# Reading a nanobody interface with Clostridium thioredoxin

The starting design is a nanobody that lays its three binding loops, CDR1 to CDR3, across strands and helices of Clostridium thioredoxin, a small redox protein. All structures and binding outcomes here are computed; none is measured.

Target: MVKDIFDSNFKEEVLECDKPVVVEFFATWCPHCKALAPVLEKVSEETEGVKFVRMDIDQNLESVRRFNIESTPTLIIFENGEIVDANIGFLPRRQLVDFIQANI

Starting nanobody: QVQLVESGGGLVQAGGSLRLSCAASGFTFTIINMYWYRQAPGKEREWVAAISVRRGKPRYADSVKGRFTISRDNAKNTVYLQMNSLKPEDTAVYYCNVNAVDSGGRLYQYWGQGTQVTVSA

Co-folded model of the target and the binder:
Amino acid sequence: MVKDIFDSNFKEEVLECDKPVVVEFFATWCPHCKALAPVLEKVSEETEGVKFVRMDIDQNLESVRRFNIESTPTLIIFENGEIVDANIGFLPRRQLVDFIQANI
Amino acid sequence: QVQLVESGGGLVQAGGSLRLSCAASGFTFTIINMYWYRQAPGKEREWVAAISVRRGKPRYADSVKGRFTISRDNAKNTVYLQMNSLKPEDTAVYYCNVNAVDSGGRLYQYWGQGTQVTVSA
């Protein structure tokens, strides 16, 4: 399950989480984001010990500025409150799984 | 001043091998990953291989899996791409891409100028 989160709860949901957190920065108008959504949801259901969240860039300007998000989709993996890895752009399912597995 | 310098490109016959390198220097931010991308004439740029600095685990595009190997020199900020069993469709300019973060978590991308790989039949 991929949970929608916001600037107001980012610290609690991501930075203070005991598990690795995959954060997708997305836009509702972005075609690649629409294509990624079902893939990310299925991967989230198949991946144990990893939290999946997403942030709409149009509703979360603080985080967009904080992390310098310049395109969508952007995936960032956090662990213990720190950025471990990031991927800018669309990933097909195999490459998404590999990206996550390489960083957990 | 940040610099990415690719080398090792050239002309090779199909079935041959090349080893690309990308030396990164001048970074004050924390490098988190290194990628190889390629762009063939008339095509969009595509990623080929990636390696995470923290975990060191490589990833590959399906088109090169089993033929290409990405590796990193732990003593240097240098990434390599060993390309074996080269095919004419591997002909492209190969680019090094590095992602880094500053102390506040801001993401930055850096690109090299590219190195030409040409694979003849």

Numbering is sequential along each chain, not by an antibody scheme. CDR1 sits on the target strand carrying D85, A86 and N87, while CDR2 reaches target E79 and the C-terminal helix. In CDR3, binder L107 hydrogen-bonds through its backbone to target F67 and N68. From the framework, W47 meets target Q95 and D62 forms a salt bridge with target R94.

Substitutions are always in the binder, and each trial modifies, and is compared with, the best design so far.

## Trial 1

Binder R54 rests on target V84, R55 forms a salt bridge with target E79, and R106 hydrogen-bonds to target N68 and the R65 backbone. What does R54F/R55H/R106K do?

Result: Computed binding holds about level, so the starting design stays. F54 still covers target V84, H55 hydrogen-bonds to E79, and K106 keeps the bond to R65. The replacements appear to do much the same jobs.

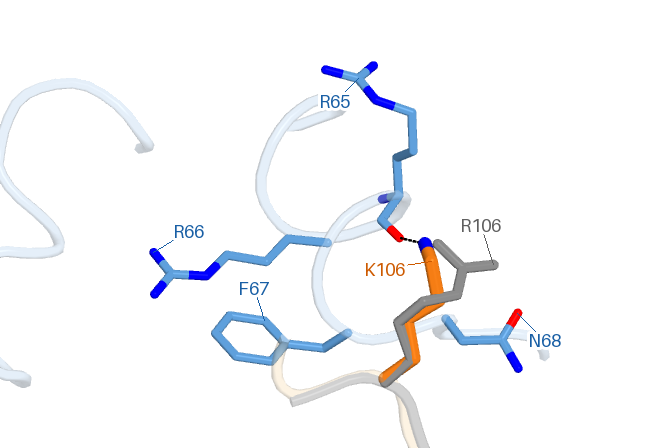
R106K near target R65, F67 and N68, with the old side chain gray, the new one orange and target residues blue. Dashes in these pictures mark polar contacts in a single prediction; the description keeps to bonds found in a majority of the models.

## Trial 2

I32, in CDR1, lies against target D85. Does its isomer make a difference in I32L?

Result: The design is predicted to bind more tightly, and L32 is carried forward. It touches target I83 as well as D85. Leucine branches farther from the backbone, which probably helps it reach that hydrophobic neighbor.

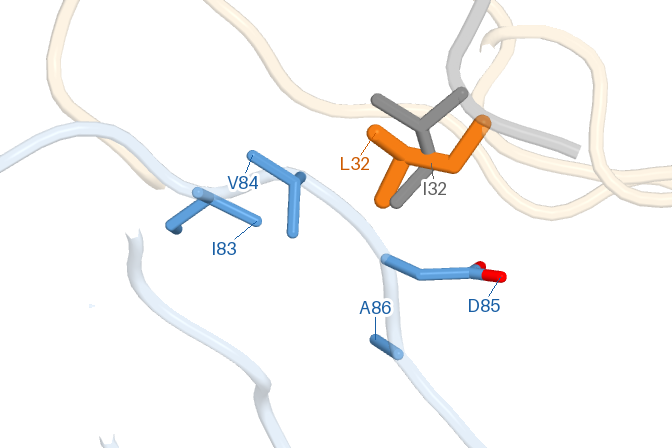
I32L beside target I83, V84 and D85.

## Trial 3

Binder R55 pairs with target E79 and leans on N103. What happens when R55Y removes the charge?

Result: Computed binding is essentially unchanged, and the substitution is not kept. Y55 hydrogen-bonds to target E79 and still meets N103, suggesting that the charge is dispensable.

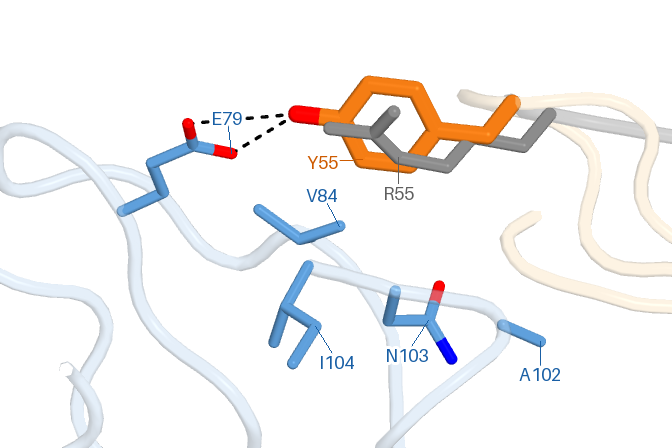
R55Y near target E79 and N103.

## Trial 4

In CDR3, N99 only grazes target I88, while R106 bonds to target R65 and N68. With R55 still paired to target E79, how does R55Y/N99Y/R106G fare?

Result: Predicted stability stays about the same, and nothing carries forward. Y99 spreads over target A86, N87 and I88 and hydrogen-bonds to the I88 backbone. G106 makes a backbone-to-backbone bond with target R66. Binder N33 and Y35, however, lose their bonds to target A86 and N87, perhaps offsetting these gains.

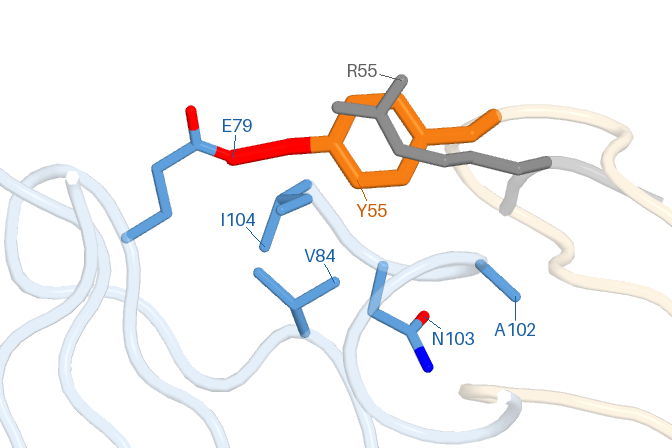
R55Y with target E79, A102 and N103.

## Trial 5

Binder R54 now pairs with target E79, R59 lies on target D98 and F99, and G105 skims target R66, F67 and I83. What follows from R54E/R59K/G105Y?

Result: Computed binding goes down sharply, and the set is dropped. The nanobody shifts, with K59 now at target I104 and Y105 against R66, F67 and I83. E54 sits near the likewise negative target E82, so repulsion is a plausible contributor, though no substitution is isolated.

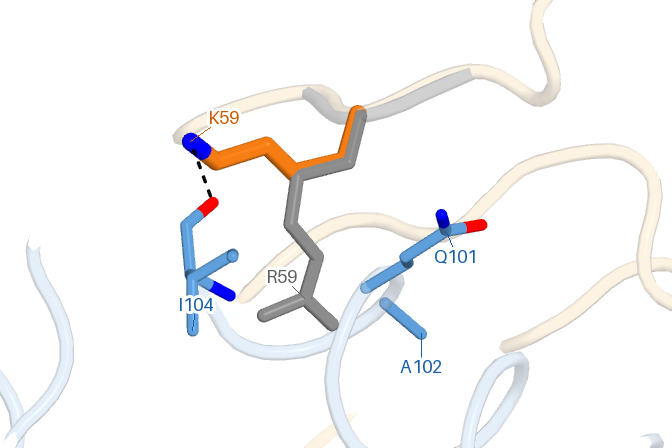
R59K near target Q101, A102 and I104, with the old binder laid onto the new pose.

## Trial 6

S52, in CDR2, hydrogen-bonds to target D85. How does a longer polar side chain behave in S52Q?

Result: The design is predicted to bind about as tightly, so serine stays. Q52 bonds to target N103 instead, apparently trading one polar partner for a comparable one.

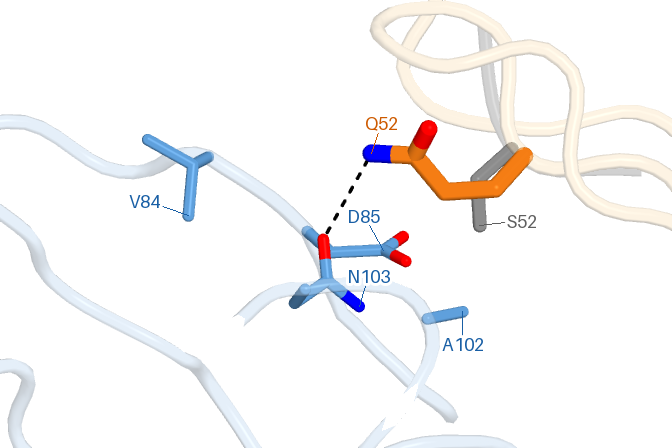
S52Q near target D85 and N103.

## Trial 7

Binder N99 and G105 have little contact with the target, whereas R106 bonds to target R65 and N68. Where does N99Q/G105I/R106H lead?

Result: The set is predicted to destabilize the complex greatly and is discarded. Q99 bonds to the target I88 backbone and I105 meets R66, but H106 loses both of arginine's hydrogen bonds. Binder L32 also leaves target I83. Those losses may matter, as may replacing a flexible glycine with a branched residue.

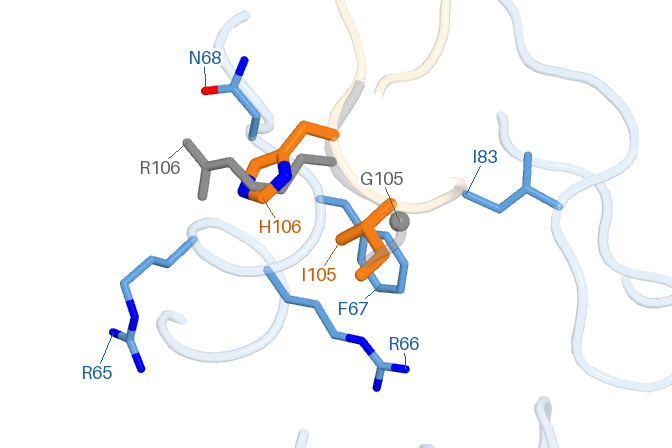
R106H and G105I near target R65, R66, F67 and N68.

## Trial 8

N33, in CDR1, hydrogen-bonds to target D85 and the A86 backbone. Binder N99 still grazes target I88, and R106 still holds R65 and N68. What comes of N33S/N99Y/R106G?

Result: Computed binding goes up, and all three substitutions carry forward. S33 keeps the bond to target D85, Y99 covers N87 and I88 while bonding to the I88 backbone, and G106 pairs with the R66 backbone. Trial 4 had the same CDR3 changes without a net gain, hinting that the smaller serine helps them settle, though N33S is never tested alone.

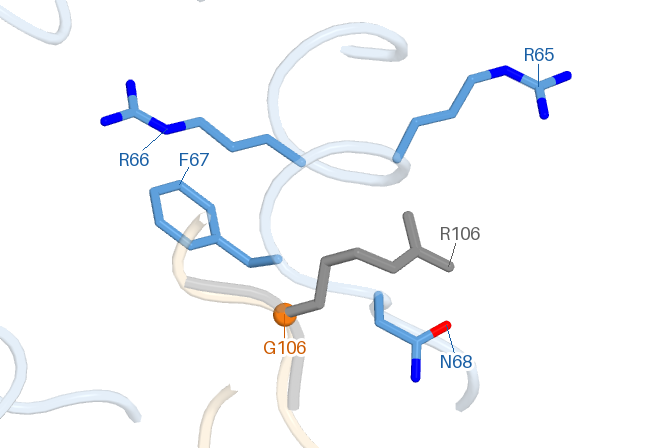
R106G beside target R65, R66 and N68.

## Trial 9

Binder L32 covers target I83 and D85, G106 bonds to the target R66 backbone, and Y108 rests on target N68. What is the effect of L32P/G106A/Y108F?

Result: This design is predicted to bind far more weakly and is set aside. A106 preserves the backbone bond, but P32 trades leucine's contacts for target V84, and F108 hardly reaches N68. Lost packing and proline's rigidity are possible causes.

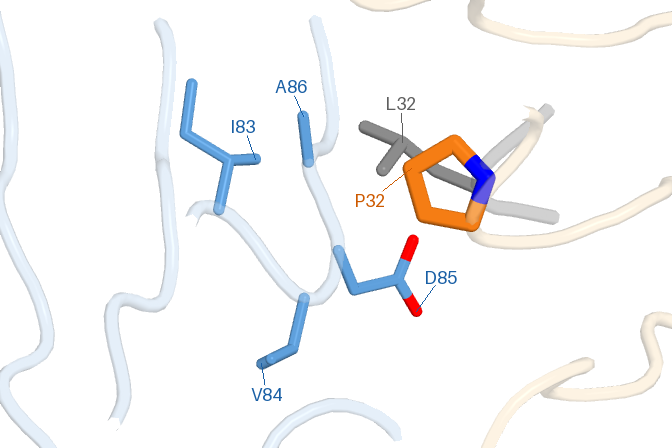
L32P near target I83, V84 and D85.

## Trial 10

Binder R55 pairs with target E79 and now lies along both N103 and I104. What if R55L leaves no polar group there?

Result: Computed binding barely moves, so arginine remains. L55 loses the link to target E79 but keeps both packing contacts. Covering the target's C-terminal residues seems sufficient here.

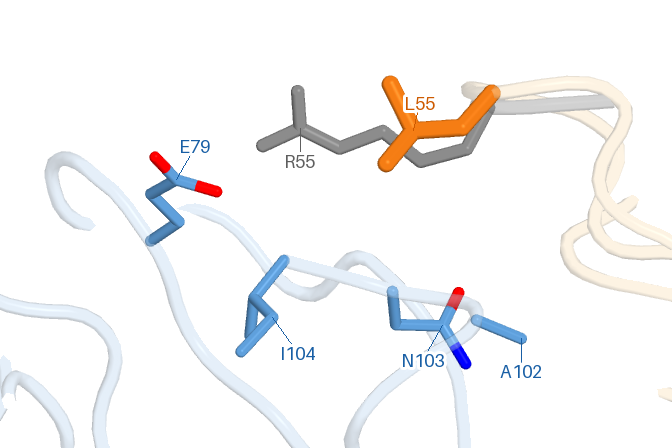
R55L with target E79, N103 and I104.

## Trial 11

Binder S33 hydrogen-bonds to the acidic target D85. What does a positive charge bring in S33R?

Result: The substitution is predicted to destabilize the complex strongly and is not kept. R33 does form a salt bridge with target D85 and a bond to the A86 backbone. Yet binder W47, S52 and R55 each lose a contact, suggesting that the long side chain disturbs the wider fit.

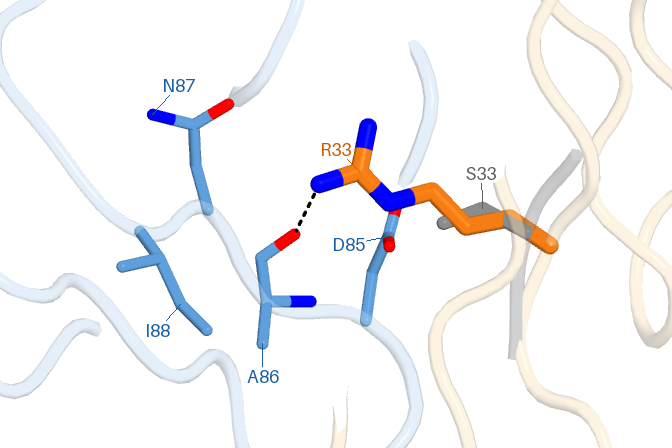
S33R beside target D85 and A86.

## Trial 12

Binder Y35 lightly brushes target A86, N87 and F99, G105 skims R66, F67 and I83, and Y108 rests on N68. How does the complex respond to Y35K/G105S/Y108V?

Result: Computed binding goes down steeply, and the set is dropped. None of the new residues makes firm contact. Binder V101 leaves target I83 and G106 loses its bond to R66, so CDR3 may be less well seated.

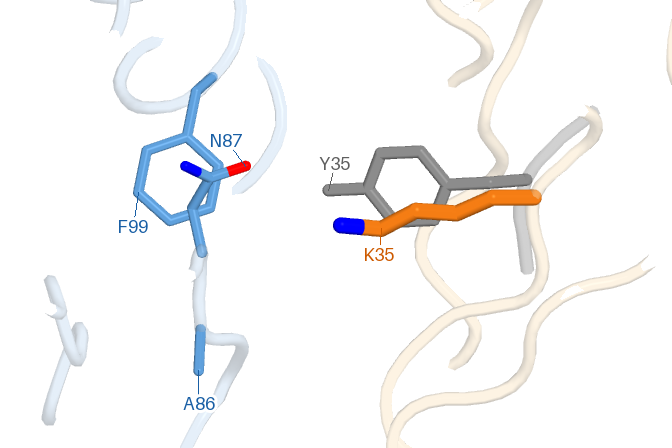
Y35K near target A86, N87 and F99.

## Trial 13

Binder R54 and R55 form salt bridges with target E82 and E79 respectively, and G105 remains in light contact near target F67. What does R54L/R55K/G105I change?

Result: Much weaker binding is predicted, and nothing carries forward. K55 keeps its salt bridge, while L54 touches target V84 but cannot pair with E82. I105 presses on target R66 and F67. Bulk at 105 is a suspect, as in trials 5 and 7, but it always comes with other changes.

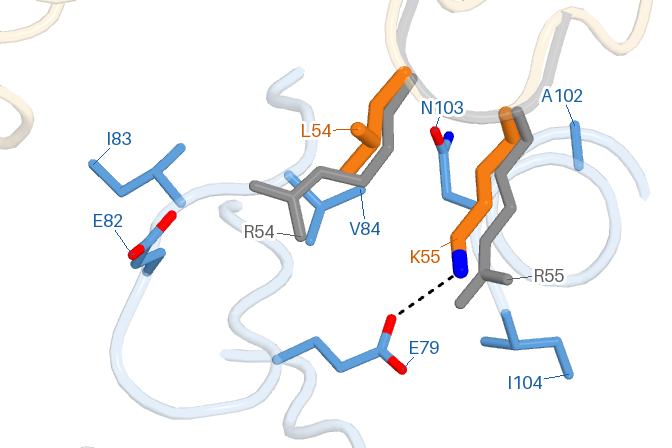
R55K and R54L near target E79, E82, V84 and N103.

## Trial 14

F29, in CDR1, has no steady contact with the target. Binder S52 bonds to target N103, and R55 meets E79, N103 and I104. How does F29Q/S52A/R55Y turn out?

Result: The trio is predicted to stabilize the complex and is carried forward. A52 sits against target A102, and Y55 bonds to E79 while covering N103 and I104. Binder K57 gains a bond to the target I104 backbone, and Q29 makes no lasting contact. CDR2 may fit the helix end more snugly, but the credit cannot be divided.

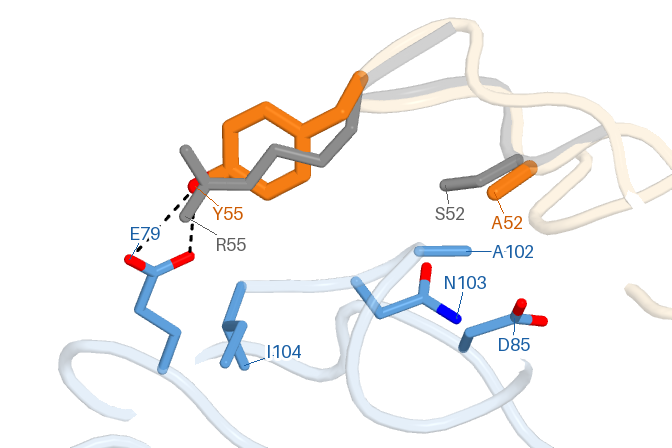
R55Y and S52A near target E79, A102, N103 and I104.

## Trial 15

Binder S33 still hydrogen-bonds to target D85. What happens when S33Y puts its hydroxyl on an aromatic ring?

Result: Computed binding goes down heavily, and serine stays. The modelled placement is too uncertain to read contacts from. Together with S33R, this suggests little room at position 33.

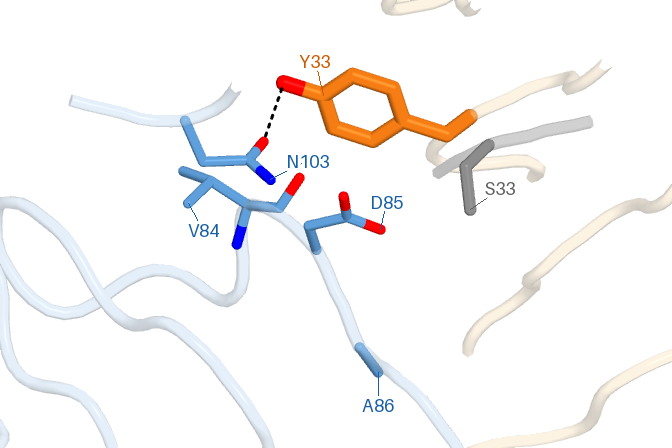
S33Y with target V84, D85 and A86.

## Trial 16

Binder L32 covers target I83 and D85, and Y55 meets E79, N103 and I104. L107 bonds to target F67 and N68 and rests on A86 and I88. What does L32S/Y55N/L107I produce?

Result: The design is predicted to bind much more weakly and is discarded. S32 bonds to target D85 but leaves I83, and N55 trades tyrosine's contacts for a bond to the A102 backbone. I107 keeps its backbone bonds but moves from target I88 toward I76 and I83. Reduced packing at 32 and 55 may outweigh the new polar contacts.

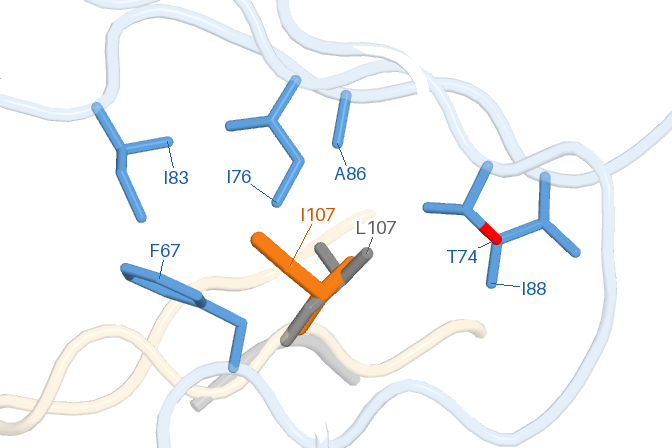
L107I among target F67, I76, I83, A86 and I88.

## Trial 17

Binder Y99 lies across target A86, N87 and I88 and bonds to the I88 backbone. Does removing its hydroxyl through Y99F matter?

Result: Computed binding goes down, so tyrosine stays. F99 in the binder still touches target A86 and I88 but loses N87 and the hydrogen bond. The hydroxyl probably helps anchor the ring.

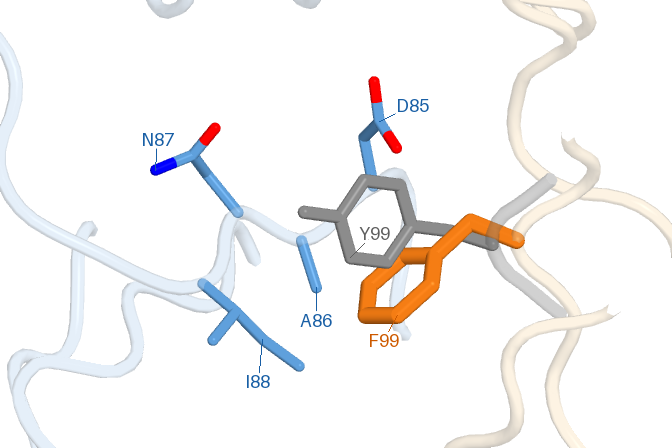
Y99F beside target A86, N87 and I88.

## Trial 18

Binder L32 rests on target I83 and D85. How does a larger side chain fare in L32Y?

Result: Tyrosine is predicted to destabilize the complex markedly and is not kept. It lies on target D85 and A86 instead of I83, and binder A52 loses target A102. The site appears to suit leucine's shape more than extra bulk.

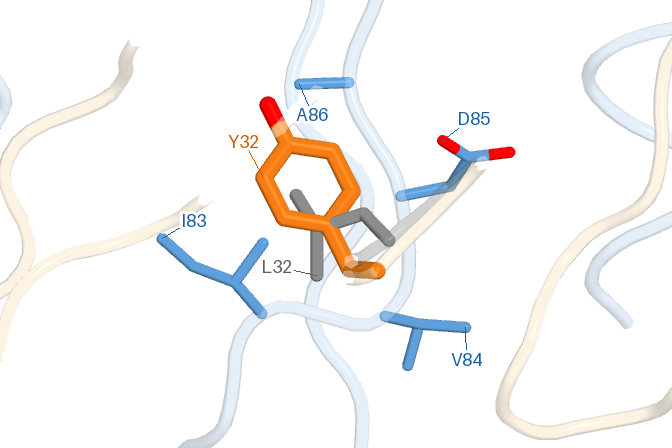
L32Y near target I83, D85 and A86.

## Trial 19

Binder G105 only skims target R66, F67 and I83. What does G105S do on its own?

Result: Computed binding stays about level, and glycine remains. S105 rests on target F67. A small side chain seems tolerated, which points toward the substitutions at 35 and 108 to explain trial 12.

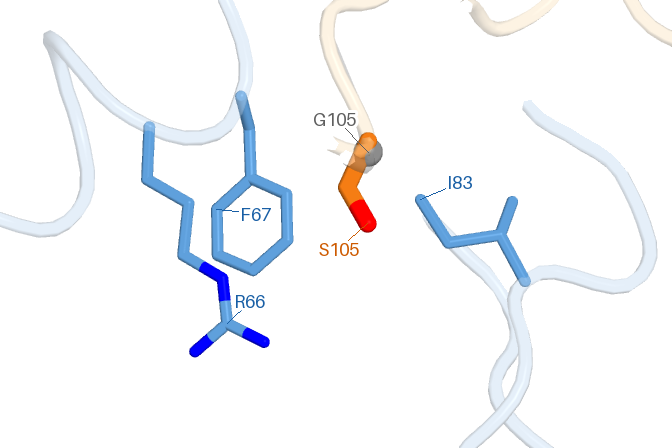
G105S near target R66, F67 and I83.

## What the target wants

The best design overall comes from trial 14. It carries F29Q/I32L/N33S/S52A/R55Y/N99Y/R106G, has a confidently modelled interface, and is predicted to bind far more tightly than the start.

Final nanobody: QVQLVESGGGLVQAGGSLRLSCAASGFTQTILSMYWYRQAPGKEREWVAAIAVRYGKPRYADSVKGRFTISRDNAKNTVYLQMNSLKPEDTAVYYCNVYAVDSGGGLYQYWGQGTQVTVSA

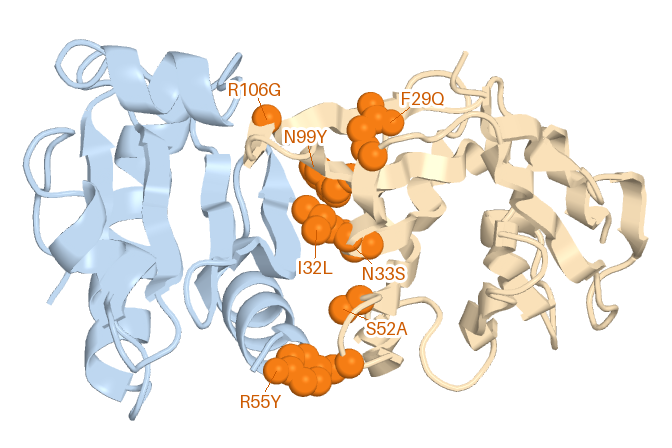
The whole final complex, with the target pale blue, the binder pale orange and side chains that differ from the start as orange spheres.

The predictions favor a close fit along the target strand from I83 to I88. That means leucine at binder position 32 to reach target I83, a small hydrogen-bonding residue at 33 for D85, and tyrosine at 99 to cover the strand and bond to the I88 backbone. Binder G106 and L107 add backbone bonds to target R66 through N68.

In CDR2, the favored design has arginine at 54 facing target E79 and E82, alanine at 52 against A102, and K57 and R59 along the last helix. Position 55 accepts arginine, tyrosine or leucine, each covering the target's C-terminal end.

The predictions argue against large side chains at 33, even one that gains a salt bridge, and against tyrosine at 32 or phenylalanine at 99. Less certainly, because they appear only in combinations, they also disfavor an acid at 54, proline or serine at 32, and bulk at 105.